# Substitutions in a minibinder against a YdbC family protein

The target was a YdbC family protein from Alkalihalobacillus, possibly a single domain of it, and the binder was an 85-residue minibinder.

Target sequence: MLLKKIICTVRSGQEETFSIGQEQWKAIENCPGFIAQIGGWVKGRENVAMIAAAWDDLPSYKEFMENAHDPIYERTGQEGTIEKIEVRLDDSDGQGETILNEWLKSQNVSLEQEWSIGT

Starting binder sequence: NINIELTADNEDVVDDLLEILQKAAKGEISPSAARFMIDQIEENASDLPSIKKRAEEKLKERGFPNLSFKEFVEILKELLKEFSQ

Predicted structure:
Amino acid sequence: MLLKKIICTVRSGQEETFSIGQEQWKAIENCPGFIAQIGGWVKGRENVAMIAAAWDDLPSYKEFMENAHDPIYERTGQEGTIEKIEVRLDDSDGQGETILNEWLKSQNVSLEQEWSIGT
Amino acid sequence: NINIELTADNEDVVDDLLEILQKAAKGEISPSAARFMIDQIEENASDLPSIKKRAEEKLKERGFPNLSFKEFVEILKELLKEFSQ
């Protein structure tokens, strides 16, 4: 199982635009190999968003990134709201949704229900 | 475990990547360290379509009008293998 961990520093005053755009990622729900995606705002750092996603494997994730990601991203309008981004990919033998929740809880993230996909 | 955050306003990620390659060629960093930095910048840039488009515009300005960002990074990785011997 592949984990994708995203940390976004969102431009001050753009948080609502970012959040509305994040909801548009529901379009990935039926992508081959997609498992789940959840995220939210870091408590006490309200311009920092964290998103965690689970994919079956690296090939499924790469197919998504090559064929589907950029058109969806352009429709969200999120790019103009982002000041900084960090993306990490990790392998995991754990359970998909459980590991995503554990990581976000450890980062003190308040989950946004409208950002949840595949849950 | 080197965290390379990508600023969305970065005007010249092509120069950043070329500098990494140049440092590896001079022996200032190891080929494996250079590869890690290039991979991390590539991964961050994959989630920001405007960074990729801006990089391709810079490549066109440098005389490579048909070179995609992905192809550019692949070329850098191949060149880096030649330094590893």
């Amino acid at each position: 199982m592949l984990l994708k961990k995203i940390i976004c520093t969102v431009r001050s005053g753009q948080e609502e635009t970012f959040s509305i755009g994040q909801e548009q990622w529901k379009a990935i729900e039926n992508c081959p190999g997609f498992i789940a995606q959840i995220g939210g705002w870091v408590k006490g750092r309200e311009n920092v968003a964290m998103i965690a996603a689970a994919w079956d494997d690296l090939p499924s994730y790469k197919e998504f990134m090559e064929n589907a990601h950029d058109p969806i991203y352009e429709r969200t309008g999120q790019e103009g709201t982002i000041e900084k981004i960090e993306v990490r990919l990790d392998d995991s033998d754990g359970q998909g949704e459980t590991i995503l929740n554990e990581w976000l809880k450890s980062q003190n993230v308040s989950l946004e229900q409208e950002w949840s996909i595949g849950t | 475990n080197i965290n390379i955050e990508l600023t969305a306003d970065n005007e010249d990620v092509v120069d950043d990547l070329l500098e990494i390659l140049q440092k590896a060629a001079k022996g200032e960093i190891s080929p494996s360290a250079a590869r890690f930095m290039i991979d991390q910048i590539e991964e961050n840039a994959s989630d920001l379509p405007s960074i990729k488009k801006r990089a391709e515009e810079k490549l066109k300005e440098r005389g490579f009008p048909n070179l995609s960002f992905k192809e550019f990074v692949e070329i850098l990785k191949e060149l880096l293998k030649e330094f590893s011997q």

All structures and outcomes here were computed, and none was tested in the laboratory.

## The site

The site combined a target strand, running through Glu83, Ile85 and Val87, with a helical surface bearing Tyr73 and the acidic Glu66, Asp70, Glu74 and Glu79. In the starting model, the binder's N-terminal loop lay along the strand, with binder Leu6 and Ala8 making backbone hydrogen bonds to target Ile85 and Glu83, respectively. Binder helix 2 met the strand around Val87, while helix 3 faced the acidic surface.

Each variant was compared with the reference, meaning the best design up to that point, initially the starting binder.

## Ile51Tyr

Ile51Tyr, in binder helix 3, was computed to be unfavorable. Isoleucine had only grazed target Glu79, and with tyrosine the binder could not be placed reliably. So marginal a contact does not explain the loss, though the larger ring may have disturbed the binder's own packing.

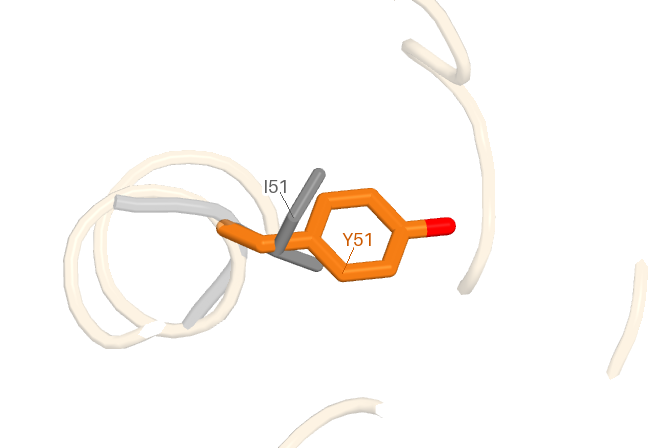
Ile51Tyr is shown with the old side chain in gray and the new in orange; target residues, blue in other close-ups, are too distant to be drawn. The close-ups each come from a single predicted structure, whose polar contacts are dashed; only those that persist from model to model count as bonds in the text.

## Gln40Met

Gln40Met, in helix 2, gave a much poorer predicted binder. Glutamine had hydrogen-bonded to the backbone of target Val87, and the variant had no dependable binding mode. Methionine has a similar reach but lacks the amide, which suggests that the hydrogen bond mattered.

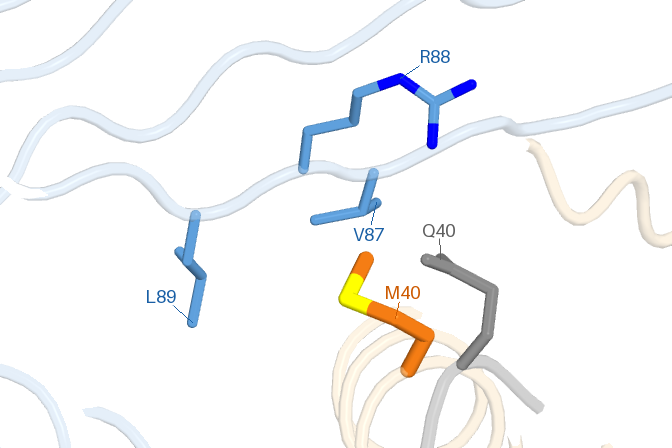
Gln40Met is shown with target Val87, Arg88 and Leu89.

## Pro49Leu

Pro49Leu underperformed in silico. Proline, at the start of helix 3, had rested against target Asp70 and Tyr73, whereas the leucine variant's position was uncertain. Proline often suits the first turn of a helix, and leucine probably could not reproduce its compact, rigid shape.

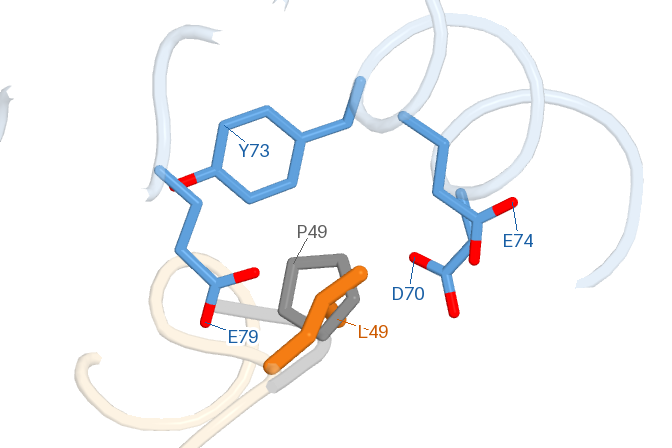
Pro49Leu appears beside target Asp70, Tyr73, Glu74 and Glu79.

## Gln40Tyr

Gln40Tyr was a large predicted loss. It removed the amide that had bonded to the backbone of target Val87, and no reliable complex emerged. Tyrosine can also form hydrogen bonds, but its hydroxyl sits at the far end of a rigid ring, probably out of position for this partner.

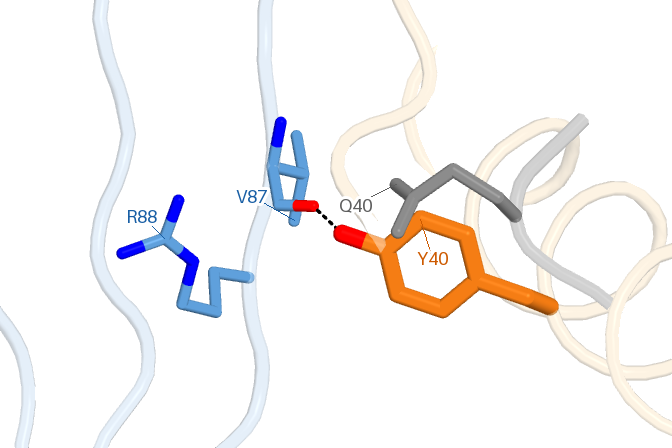
Gln40Tyr is drawn with target Val87 and Arg88.

## Gln40Trp

Gln40Trp was computed to be strongly unfavorable. With glutamine's bond to target Val87 gone, the binder's placement was again in doubt. Methionine, tyrosine and tryptophan all fared badly, so this position seemed to need a slim polar group able to reach the target backbone.

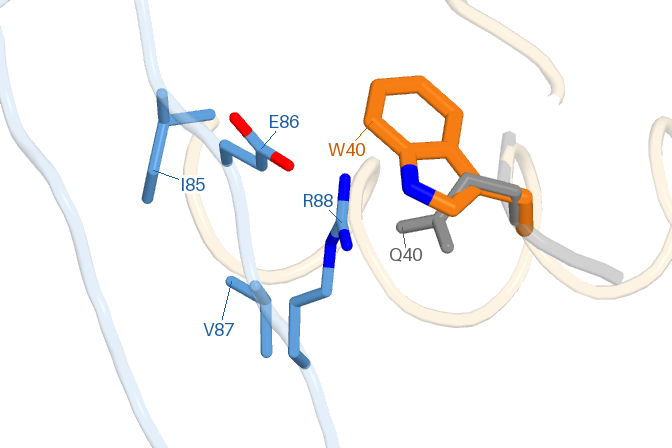
Gln40Trp, overlaid on the reference pose, is shown with target Ile85, Glu86, Val87 and Arg88.

## Leu48Tyr

Leu48Tyr was predicted to be very harmful. Leucine, in the loop joining helices 2 and 3, had made a hydrophobic contact with target Ile85; the variant gave no trustworthy arrangement. A flat ring with a polar tip may fit poorly where a branched aliphatic side chain sat.

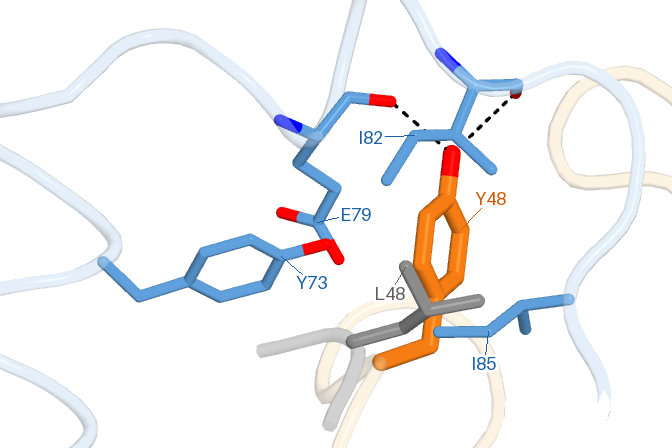
Leu48Tyr is shown among target Tyr73, Glu79, Ile82 and Ile85.

## Pro49Glu

Pro49Glu underperformed severely in silico. Proline had lain against target Asp70 and Tyr73, and glutamate's contacts could not be established. Like leucine, it removed the rigid ring, but it also brought a negative charge toward an acidic surface, which may explain the larger penalty.

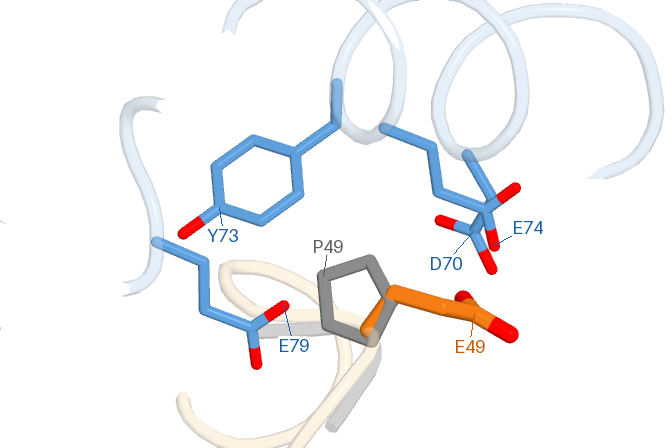
Pro49Glu, superimposed on the reference pose, appears with target Asp70, Tyr73, Glu74 and Glu79.

## Asp9Glu

Asp9Glu, in the N-terminal loop, gave a poorer predicted binder. Aspartate had formed a salt bridge with target Arg11, and the variant could not be positioned with confidence. Because the charge was conserved, the extra methylene presumably upset the local geometry.

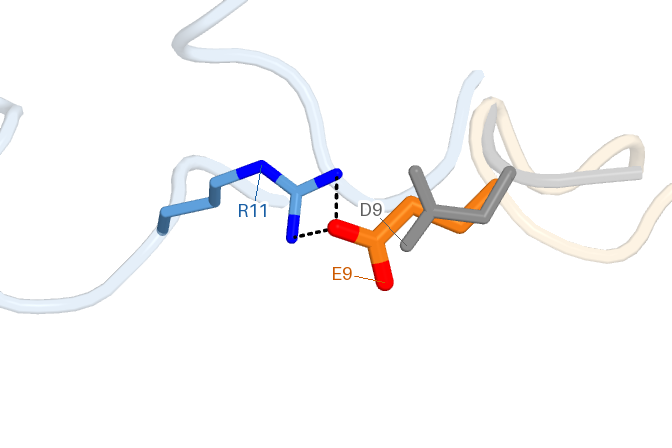
Asp9Glu is shown with target Arg11.

## Ile2Val

Ile2Val was predicted to be helpful. Isoleucine, near the binder's N-terminus, had only brushed target Arg88, and the smaller valine made no consistent contact with the target. The contacts therefore do not explain the gain. The substitution was carried forward, and this variant became the reference.

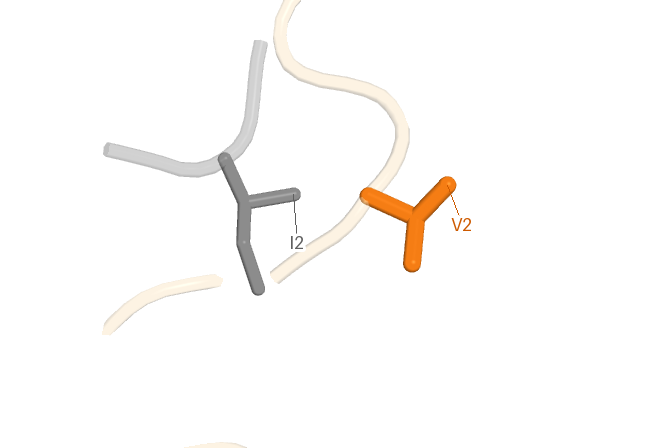
Ile2Val is shown with the old binder overlaid on the new pose and no target residue near enough to draw.

## Lys53His

Lys53His, in helix 3, was a large predicted loss against the new reference. There, lysine had formed a salt bridge with target Glu74; with histidine, the binding mode was unresolved. Histidine is shorter and mostly uncharged at neutral pH, so it probably could not sustain that pairing.

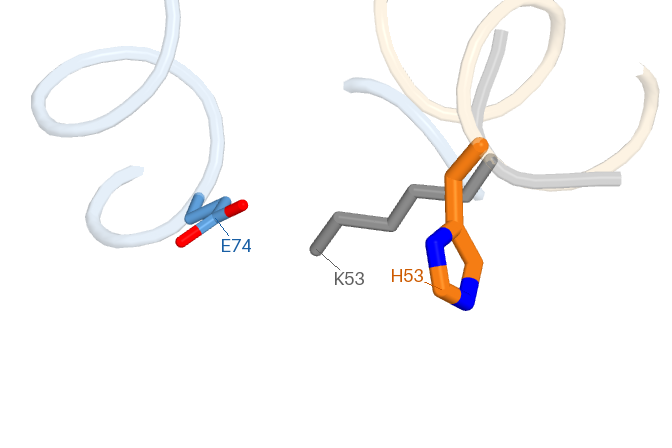
Lys53His, laid over the reference pose, is drawn with target Glu74.

## Leu48His

Leu48His was computed to be highly unfavorable. In the reference, leucine nestled against target Glu79, Ile82 and Ile85, while the variant had no convincing placement. A polar imidazole was probably a poor partner for the target isoleucines, in keeping with the result for tyrosine.

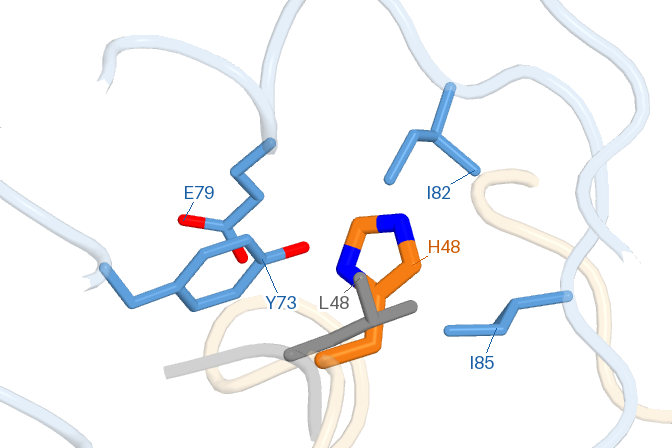
Leu48His appears among target Tyr73, Glu79, Ile82 and Ile85.

## Glu5Trp

Glu5Trp was predicted to be harmless, leaving the design about level with the reference. Glutamate, in the N-terminal loop, had only skimmed target Lys84, Ile85 and Glu86, whereas tryptophan lay against these residues and reached target Ile7. Elsewhere, binder Asp47 gained a hydrogen bond to target His69, and binder Leu48 lost contact with target Glu79.

The changes may have offset one another, or the added contact may have been worth little. A larger footprint did not by itself improve the prediction, and the substitution was not kept.

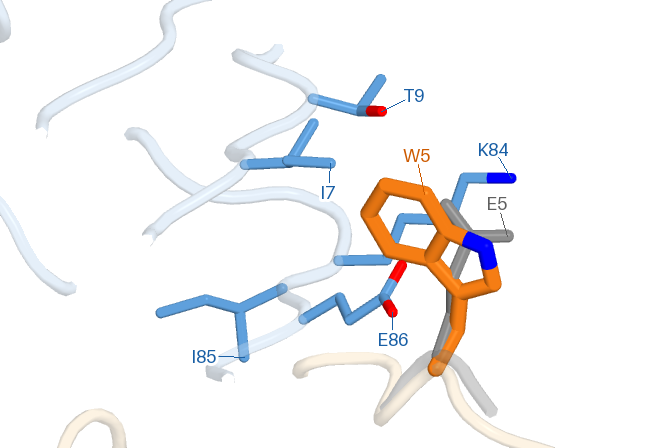
Glu5Trp is shown with target Ile7, Thr9, Lys84, Ile85 and Glu86.

## Asn44Arg

Asn44Arg, in helix 2, produced a far poorer predicted binder. Asparagine had touched target Glu86 and hydrogen-bonded to the backbone of target Val87. The variant yielded no reliable complex. Although arginine could in principle pair with Glu86, it was probably too long to preserve the close approach to the strand.

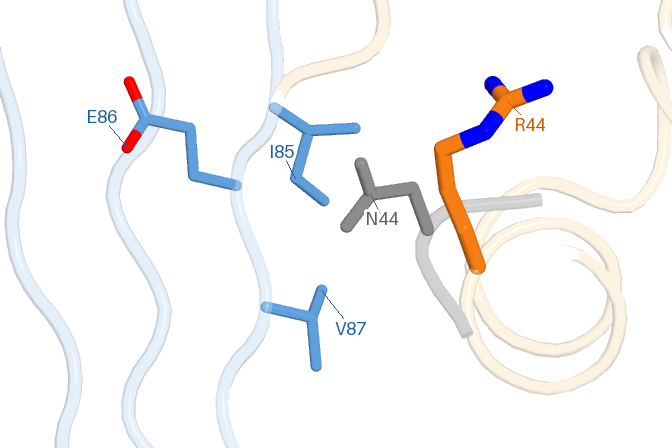
Asn44Arg is drawn beside target Ile85, Glu86 and Val87.

## Lys52Tyr

Lys52Tyr underperformed by a wide margin in silico. The helix 3 lysine had formed a salt bridge with target Asp70, and neutral tyrosine left the binder's position uncertain. Together with Lys53His, this suggested that positive charge on helix 3 helped to match the target's acidic surface.

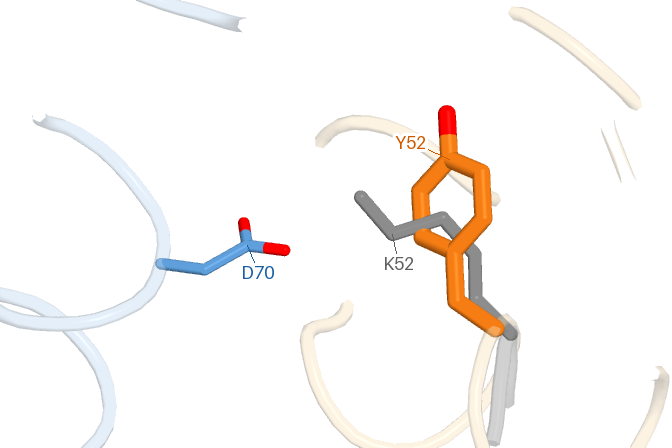
Lys52Tyr, overlaid on the reference pose, is shown with target Asp70.

## Leu48Trp

Leu48Trp was predicted to be harmful. Tryptophan kept leucine's contacts with target Glu79 and Ile85 but lost the one with Ile82. Binder Ala8 also stopped resting against target Glu83, while binder Asp47 gained a hydrogen bond to target His69.

Tryptophan cost less than tyrosine or histidine, so size alone cannot explain this position. Its broad nonpolar face may have replaced part of leucine's hydrophobic contact, without matching its shape.

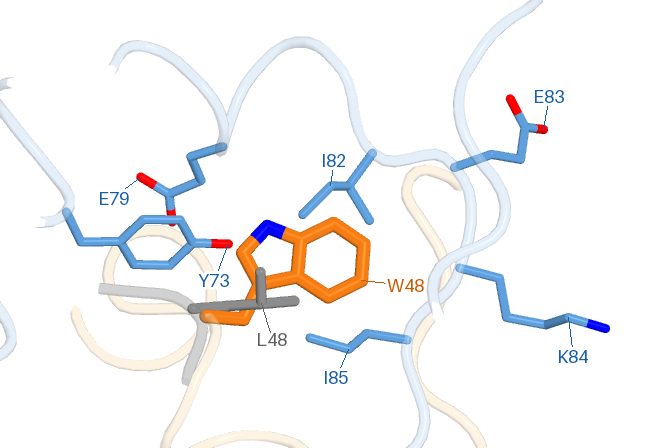
Leu48Trp appears with target Tyr73, Glu79, Ile82, Glu83, Lys84 and Ile85.

## Asp47Lys

Asp47Lys, at the end of helix 2, was computed to be very unfavorable. Aspartate had formed a salt bridge with target Lys4 and touched target Val87, while its backbone hydrogen-bonded to target Tyr73. No dependable arrangement was found for the variant. The charge reversal would have set lysine against lysine, plausibly turning attraction into repulsion.

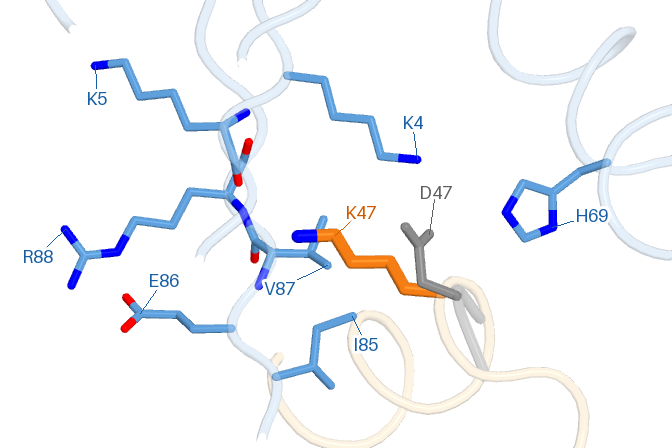
Asp47Lys, superimposed on the reference pose, is shown with target residues including Lys4, His69, Ile85 and Val87.

## Thr7Asp

Thr7Asp, in the N-terminal loop, was a large predicted gain. Both threonine and aspartate made only glancing contact with target Glu83 and Lys84. The differences lay elsewhere: binder Ala8 came to rest against target Ile82, and binder Asp47 gained contact with target Ile85 while losing its backbone hydrogen bond to target Tyr73.

Direct contacts at position 7 do not account for so large an effect. Aspartate may have shifted the loop's conformation or been attracted to target Lys84 from a distance. The substitution joined Ile2Val in the new reference.

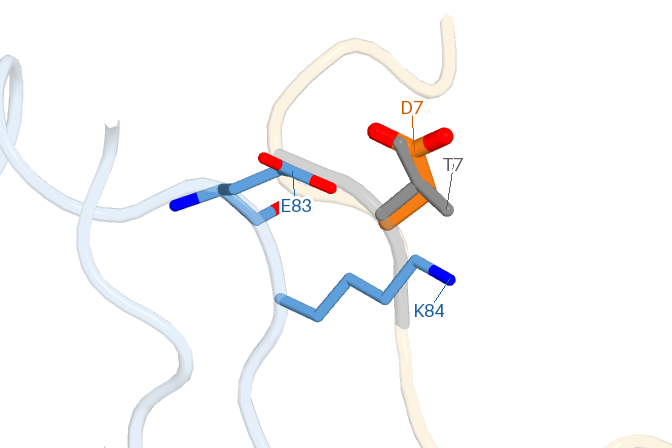
Thr7Asp is drawn with target Glu83 and Lys84.

## Asp47Ser

Asp47Ser underperformed in silico. Serine replaced the salt bridge to target Lys4 with a hydrogen bond and gave up aspartate's contacts with target Ile85 and Val87. Binder Asn3 and Asp7 gained contact with target Glu86 and Lys84, respectively, and binder Glu43 gained a hydrogen bond to target Tyr61. However, binder Ala8 lost contact with target Ile82, and target Glu79 lost both its contact with binder Leu48 and its hydrogen bond to the backbone of binder Ser50.

A neutral residue here was harmful and a positive one much more so, consistent with a need for negative charge opposite target Lys4. Aspartate was retained.

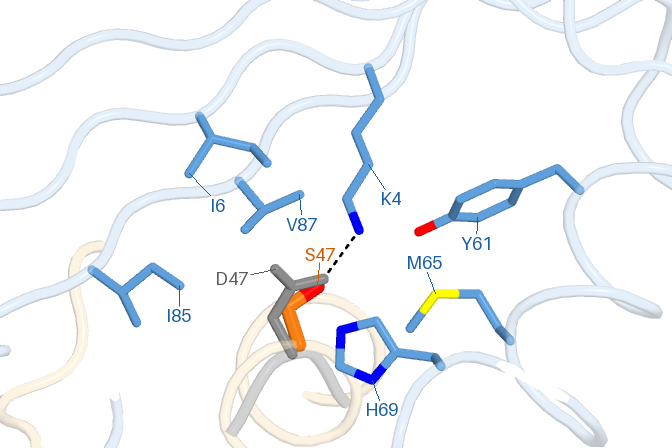
Asp47Ser is shown with target Lys4, Ile6, Tyr61, Met65, His69, Ile85 and Val87.

## The final design

The best design overall was Ile2Val/Thr7Asp, a far better predicted binder than the starting sequence, with a confidently modelled interface.

Final binder sequence: NVNIELDADNEDVVDDLLEILQKAAKGEISPSAARFMIDQIEENASDLPSIKKRAEEKLKERGFPNLSFKEFVEILKELLKEFSQ

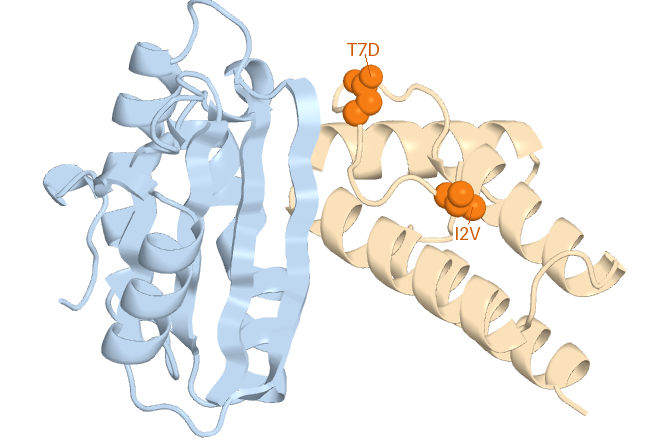
The final complex is shown with the target in pale blue, the binder in pale orange and the Ile2Val/Thr7Asp side chains as orange spheres.

## What this target wants from a binder

Along the target strand, the predictions favored hydrogen bonds to the backbone. Binder Leu6 and Ala8 paired with target Ile85 and Glu83 through their main chains, while the amides of binder Gln40 and Asn44 reached target Val87. Nonpolar contact was best supplied by compact side chains, with binder Leu48 against target Ile85 and binder Pro49 against target Tyr73.

Around these, the predictions favored complementary charges: binder Asp9 and Asp47 opposite target Arg11 and Lys4, and binder Lys52 and Lys53 opposite target Asp70 and Glu74. The final model also paired binder Glu5 with target Lys84 and binder Lys70 with target Glu66, although position 5 had earlier tolerated tryptophan and position 70 was never varied.

The predictions argued against hydrophobic or aromatic replacements at binder position 40, arginine at 44, aromatic rings at 48, tyrosine at 51 and replacing the proline at 49. They also disfavored lengthening Asp9 or giving up the charges at 47, 52 and 53. The gains came from valine at 2 and aspartate at 7, loop positions with little direct target contact, so the favored design kept its central contact residues and changed only at the margins of the interface.